The target is the bacterial toxin Y4kP: MSNKCNWSGKALNDLLLIREFIAQDNPKAAVDITKKIVLNVVEQLSRFQNIGRAGRVYGTRELIINNTPYIAIYRVKSNTSEILRVLHSSIKWPDSF

The starting nanobody, numbered sequentially rather than by an antibody scheme: QVQLQESGGGLVQPGGSLRLSCAASGDWDNTLSTGWYRQAPGHQRELVAVKIDFKPPEYTESVKGRFTISRDNARKMVYLQMNSLKPEDTAVYYCNARIYTLTPFSLEPYHYWGQGTQVTVSS

Structure prediction before any mutation:
Amino acid sequence: MSNKCNWSGKALNDLLLIREFIAQDNPKAAVDITKKIVLNVVEQLSRFQNIGRAGRVYGTRELIINNTPYIAIYRVKSNTSEILRVLHSSIKWPDSF
Amino acid sequence: QVQLQESGGGLVQPGGSLRLSCAASGDWDNTLSTGWYRQAPGHQRELVAVKIDFKPPEYTESVKGRFTISRDNARKMVYLQMNSLKPEDTAVYYCNARIYTLTPFSLEPYHYWGQGTQVTVSS
């Protein structure tokens, strides 16, 4: 539990948009999904920074967020995992972050 | 913002039981975890029980099998059922909640604490 997570502005905006989109129909589900994403990412990456697979974009890694359709894109810098994006598994991913 | 208020403390004999209650107000749905801590005079505040969302409860070793944390989200209540109480359980018990705040600039959990309720176990 010694590794840190830093959330990029784009990743924070991704979370806000996910919450807002779901909240239109189900405010409780929007809160639950954002909690699942945050707890999953922080818990896993604080233990093992390399737990995610090698990312499609060079220098990144991809963490599958269990029980959600989302994937966290991150990179490891020393003892810090920088969360770059939180993307739905079914969308077209950007060429760079 | 969440405000927490404990109740249910008191004086009880060894082997007895108490149920502590913690009433919450405010942004309960954003709660990351809830828990109970205790502090005896001259000691540091220590964890007793914690319930992190989507995970089973965890307990400090000295209370396993005797204490049970539970939660009623509809009523915004956290409970600590304390059975087989011992003199070493004497302390002020504090309810705690960790709530995340998501903004365009940060995602940081905040700790919220109640005022505490005294539990005294003596013959």
């Amino acid at each position: 539990m010694s590794n840190k997570c830093n959330w990029s502005g784009k990743a924070l905006n991704d979370l806000l948009l996910i919450r807002e989109f779901i909240a239109q129909d189900n405010p409780k589900a929007a809160v639950d999904i954002t909690k699942k994403i945050v707890l999953n990412v922080v818990e896993q990456l604080s233990r093992f920074q390399n737990i995610g697979r090698a990312g499609r974009v060079y220098g990144t890694r991809e963490l599958i967020i269990n029980n959600t359709p989302y994937i966290a894109i991150y990179r490891v810098k020393s003892n810090t995992s920088e969360i770059l994006r939180v993307l739905h598994s079914s969308i077209k991913w950007p060429d760079s972050f | 913002q969440v405000q927490l208020q404990e109740s249910g403390g008191g004086l009880v004999q060894p082997g007895g039981s108490l149920r502590l209650s913690c009433a919450a107000s405010g942004d309960w749905d954003n709660t990351l975890s809830t828990g109970w801590y205790r502090q005896a005079p001259g000691h540091q505040r220590e964890l007793v029980a914690v319930k992190i969302d989507f995970k089973p409860p965890e307990y400090t070793e000295s209370v396993k099998g005797r204490f049970t944390i539970s939660r009623d989200n509809a009523r915004k209540m956290v409970y600590l059922q304390m059975n087989s109480l011992k003199p070493e359980d004497t302390a002020v018990y504090y309810c705690n909640a960790r709530i995340y705040t998501l903004t365009p600039f940060s995602l940081e959990p905040y700790h919220y604490w109640g005022q505490g309720t005294q539990v005294t176990v003596s013959s």

All structures and binding effects described here are computer predictions, not experimental results.

What does F54D do in the binder's CDR2, where Phe54 rests against the target's Lys35, Lys36 and Leu39? It brings a large predicted loss, so the starting design remains the reference. The variant has no reliable pose. Aspartate might seem to suit two lysines, but the ring probably matters for covering their hydrocarbon stems and the neighboring leucine.

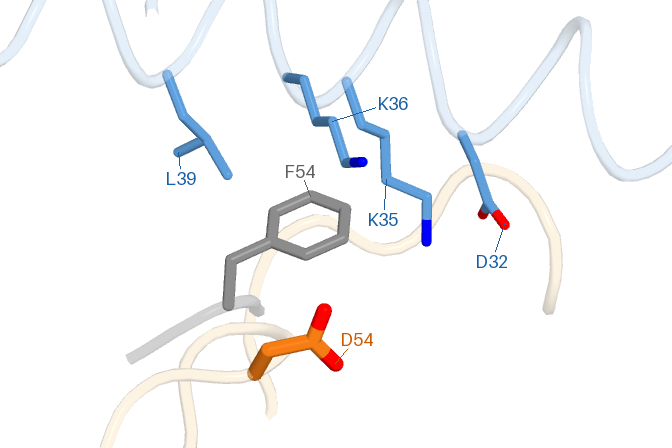
F54D laid onto the reference pose, with the old side chain gray, the new one orange, and target Asp32, Lys35, Lys36 and Leu39 blue. These views use one predicted model apiece and draw its polar contacts as dashes; the discussion ignores those that don't recur across predictions.

How does F105G fare in CDR3, where Phe105 only grazes the target's Leu12? The variant comes out behind in the prediction and is dropped. Its placement is uncertain. So light a contact explains little, though glycine may make the loop too flexible.

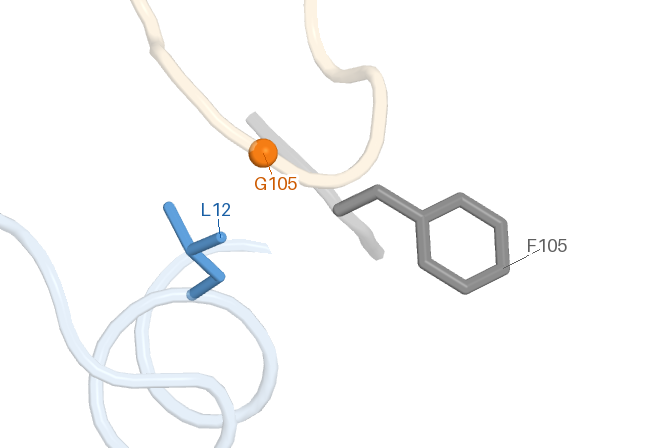
F105G laid onto the reference pose, with target Leu12.

What follows from L102Q, which replaces a CDR3 leucine nestled against the target's Leu15 and Leu16? It is predicted to impair binding severely and is not kept. No dependable pose emerges. A polar amide likely makes a poor partner for this greasy stretch of helix.

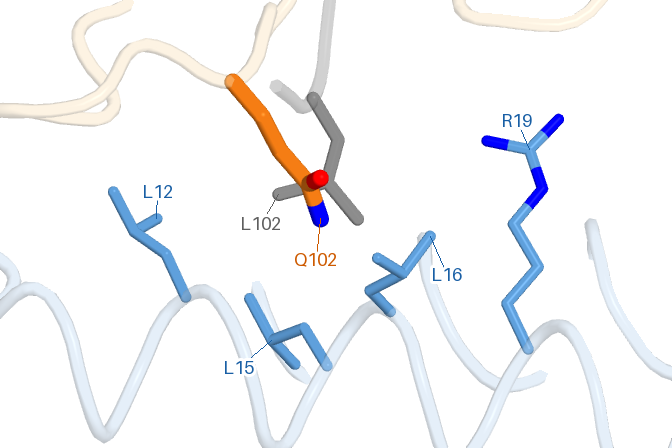
L102Q with target Leu12, Leu15, Leu16 and Arg19.

What is the effect of S106L, at a CDR3 serine that just brushes the target's Leu12? The variant ranks far worse, leaving the reference unchanged. It cannot be placed with confidence, and the serine's faint contact does not explain why.

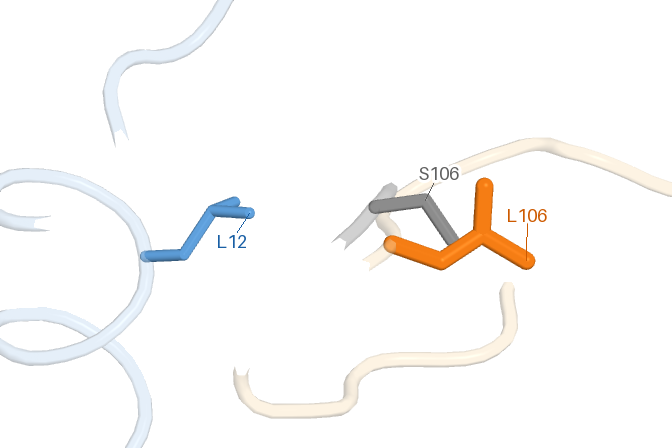
S106L with target Leu12.

What comes of R98L, at a CDR3 arginine with no stable contact with the target? The result is a predicted gain, and this variant becomes the reference. Leu98 also makes no lasting contact, but other binder residues do: Asp29 meets the target's Val31, Asn30 hydrogen-bonds to Arg19, and Leu32 reaches Val38. The binder's Lys55 stops lying against the target's Glu43 but retains their salt bridge. The benefit is probably indirect, perhaps through how the loops settle.

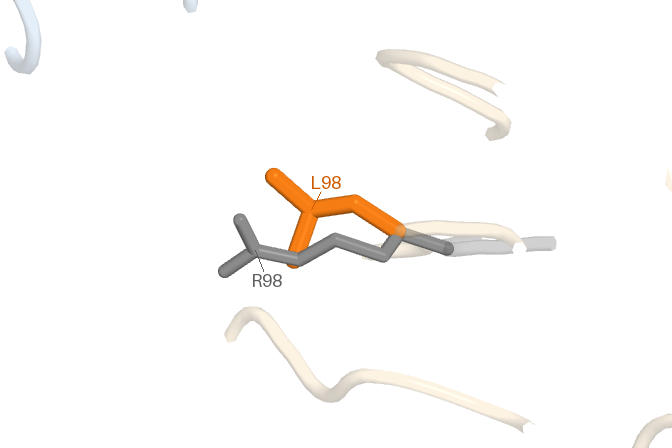
R98L, with no target residue near enough to be drawn.

How does the design respond to K55T, at the CDR2 lysine that forms this salt bridge with the target's Glu43? The change is predicted to be deleterious and is discarded. Thr55 has no consistent contact with the target. Being short and uncharged, it presumably cannot replace the ion pair.

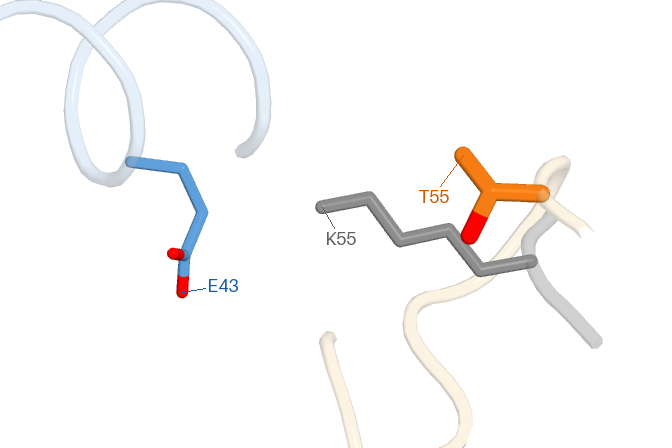
K55T with target Glu43.

What happens with Y100F in CDR3, where Tyr100 hydrogen-bonds to the target's Arg19 and leans on Val38? The prediction is neutral, and the reference keeps tyrosine. Phe100 lacks the hydrogen bond but lies against the target's Thr34, Lys35 and Val38. The binder's Leu32 trades Val38 for Lys35, and its Asp29 loses a backbone hydrogen bond to Lys35. The hydroxyl seems dispensable, or the new packing offsets its removal.

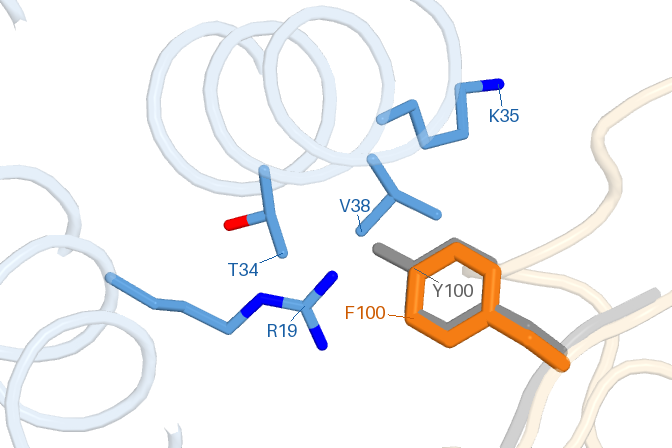
Y100F with target Arg19, Thr34, Lys35 and Val38.

Where does D53Q lead, given that Asp53 in CDR2 forms a salt bridge with the target's Lys35? The variant falls far behind in the prediction and is set aside. It yields no trustworthy pose. Glutamine can hydrogen-bond, but it is longer and neutral, which suggests that a closely placed negative charge matters here.

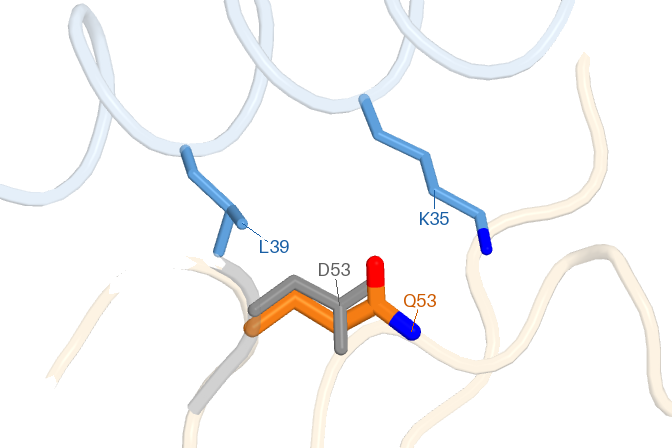
D53Q with target Lys35 and Leu39.

How does T103F turn out, at a CDR3 threonine that skims the target's Leu12 and Leu16? A large predicted loss follows, so threonine stays. The binding arrangement is unresolved. The contacts offer no clear cause, although a bulky ring could disturb the loop between the binder's Leu102 and Pro104, both of which touch the target.

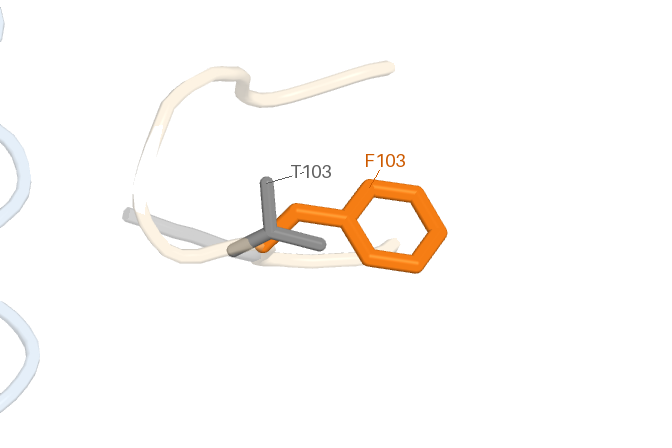
T103F, with no target residue near enough to be drawn.

What does S106F do to the serine lightly touching the target's Leu12? It ranks about the same as the reference and is not adopted. Phe106 makes equally marginal contact with Leu12. Bulk alone therefore seems not to explain the leucine result, though that variant was built before R98L.

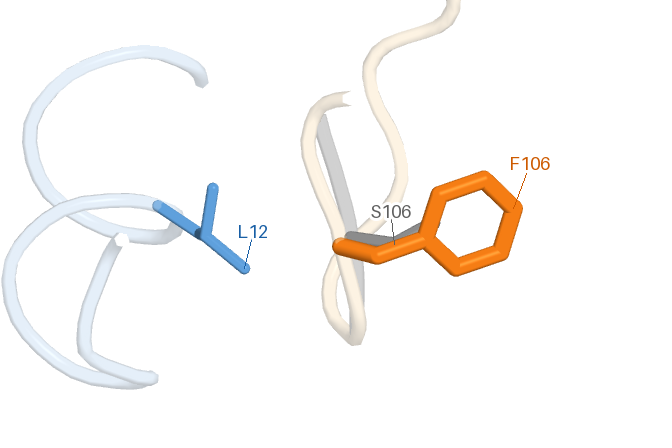
S106F with target Leu12.

What is the outcome of L102F, with the binder's Leu102 now sitting against the target's Leu12, Leu15 and Leu16? The variant ranks much worse, and leucine is retained. No convincing pose is found. Since both glutamine and phenylalanine fare badly, this site appears to need leucine's shape as well as its nonpolar character.

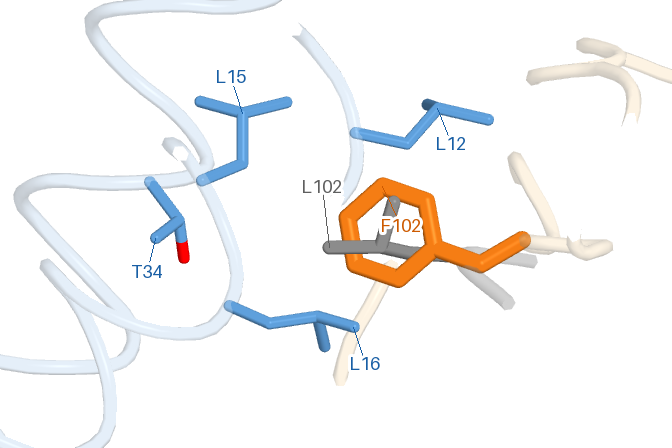
L102F with target Leu12, Leu15, Leu16 and Thr34.

How does L32D play out in CDR1, where Leu32 contacts the target's Val38 and Leu39? It is predicted to be strongly deleterious and goes no further. Asp32 holds on to Leu39 alone, while the binder's Asp29 and Asn30 lose the target's Val31 and Arg19. The binder's Glu58 gains a salt bridge to the target's Arg47, its Lys55 settles against Glu43, and its Tyr100 reaches Leu39. These additions apparently cannot offset putting a charge on a hydrophobic surface.

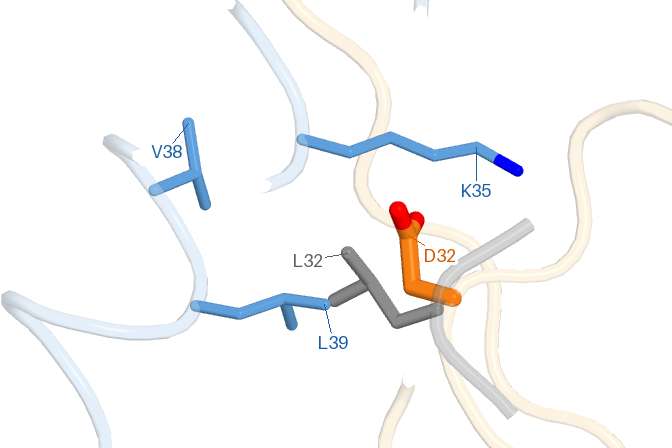
L32D with target Lys35, Val38 and Leu39.

What results from P109L, at a CDR3 proline that makes no persistent contact with the target? The variant comes out far ahead in the prediction and becomes the reference, carrying R98L with it. Leu109 reaches the target's Val42, although the binder's Asn30 gives up its hydrogen bond to Arg19. Leucine probably extends the hydrophobic interface along the helix, and removing proline may also free the backbone.

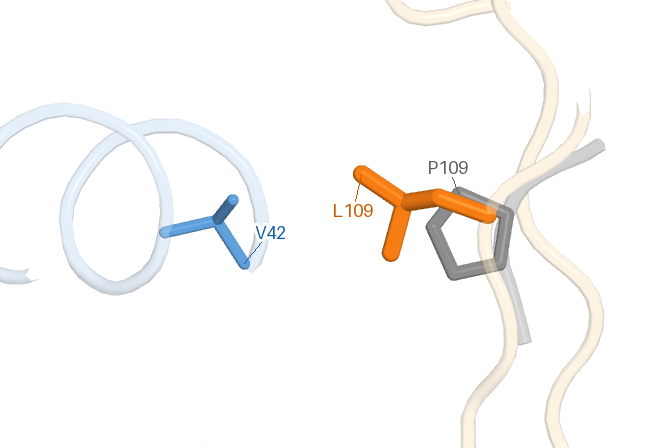
P109L with target Val42.

How does Y100F fare in this reference, where the binder's Tyr100 lies against the target's Thr34 and Val38? It is predicted to be neutral, and tyrosine stays. Phe100 preserves both contacts and adds Lys35, while the binder's Asp29 again loses its backbone hydrogen bond to that lysine. The ring appears to matter more than its hydroxyl.

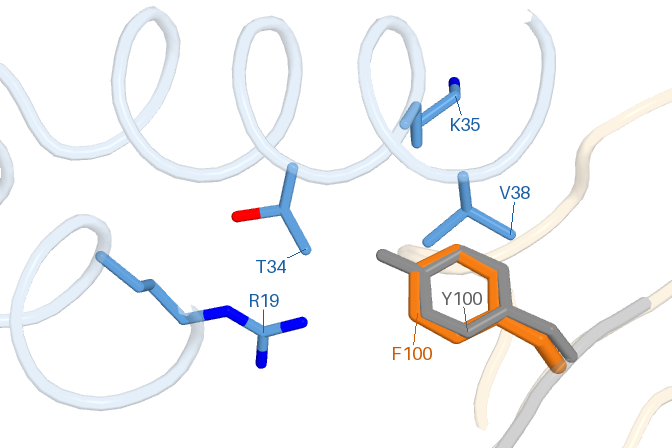
Y100F with target Arg19, Thr34, Lys35 and Val38.

What does L109Y do where the binder's Leu109 meets the target's Val42? It is predicted to impair binding greatly, so the reference stands. Tyr109 still touches Val42, and the contacts alone do not account for the drop. A flat ring with a polar tip may fit less snugly than a branched aliphatic chain.

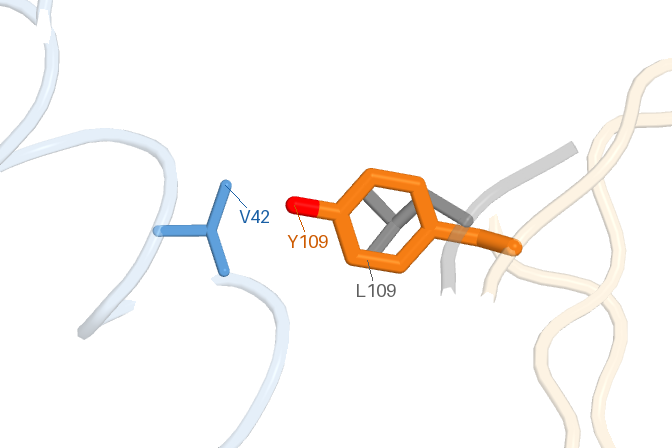
L109Y with target Val42.

What happens when Y100S replaces the binder's ring beside the target's Thr34 and Val38? The predicted loss is large, and the change is left out. Ser100 makes no sustained contact with the target. Together with the neutral phenylalanine variants, this suggests that the position needs a broad packing surface, which a small hydroxyl-bearing residue cannot supply.

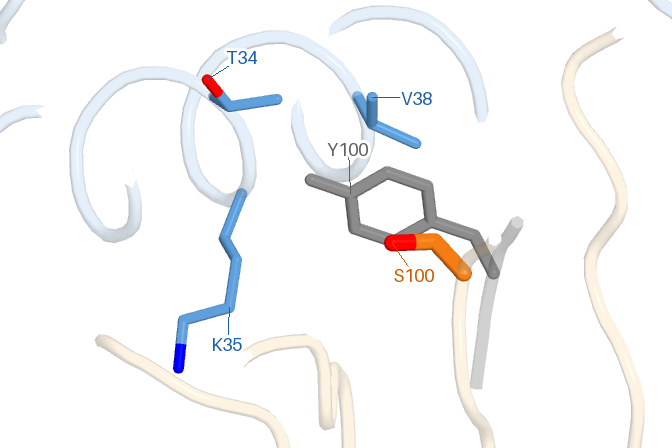
Y100S with target Thr34, Lys35 and Val38.

What is the effect of L107Y in CDR3, where Leu107 nestles against the target's Trp7 and Val38? The variant ranks far worse and is not carried forward. Its pose is too uncertain to interpret. Tyrosine may be too long or too polar for the space between the target's strand and helix.

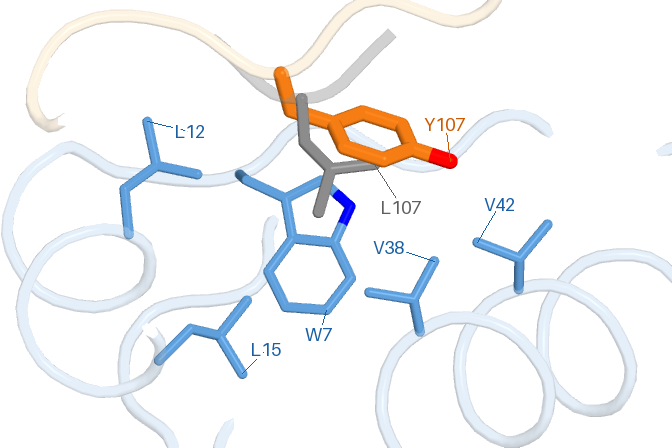
L107Y with target Trp7, Leu12, Leu15, Val38 and Val42.

The best design overall combines R98L and P109L, with a confidently modelled interface and a large predicted gain over the start: QVQLQESGGGLVQPGGSLRLSCAASGDWDNTLSTGWYRQAPGHQRELVAVKIDFKPPEYTESVKGRFTISRDNARKMVYLQMNSLKPEDTAVYYCNALIYTLTPFSLELYHYWGQGTQVTVSS

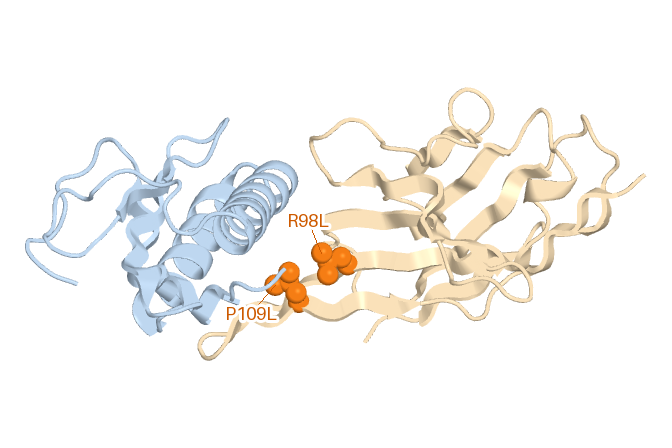
The final complex, with the target pale blue, the binder pale orange, and the side chains that differ from the start as orange spheres.

Against this target, the predictions favor close-fitting nonpolar side chains over a largely helical surface. Leucine suits four binder positions: 32 against the target's Lys35, Val38 and Leu39, 102 against Leu15 and Leu16, 107 against Trp7 and Val38, and 109 against Val42. Aromatic rings are favored at binder position 54, over the target's Asp32, Lys35, Lys36 and Leu39, and at 100, where tyrosine and phenylalanine rank alike beside Thr34 and Val38. Away from direct contact, leucine is preferred to arginine at 98.

The predictions also favor keeping two charge pairs, binder Asp53 with target Lys35 and binder Lys55 with target Glu43. The binder's Asp29 and Thr31 add backbone hydrogen bonds to Lys35, and its Ile52 and Pro104 cover Leu39 and Leu16, though no variant tests those four positions.

The binder changes predicted to be worth avoiding are aspartate at 32 or 54, glutamine at 102, serine at 100, neutral replacements at 53 or 55, and the aromatic rings tried at 102, 103, 107 and 109. Glycine at 105 and leucine at 106 also rank worse, so even a position that scarcely meets the target may not be free to change.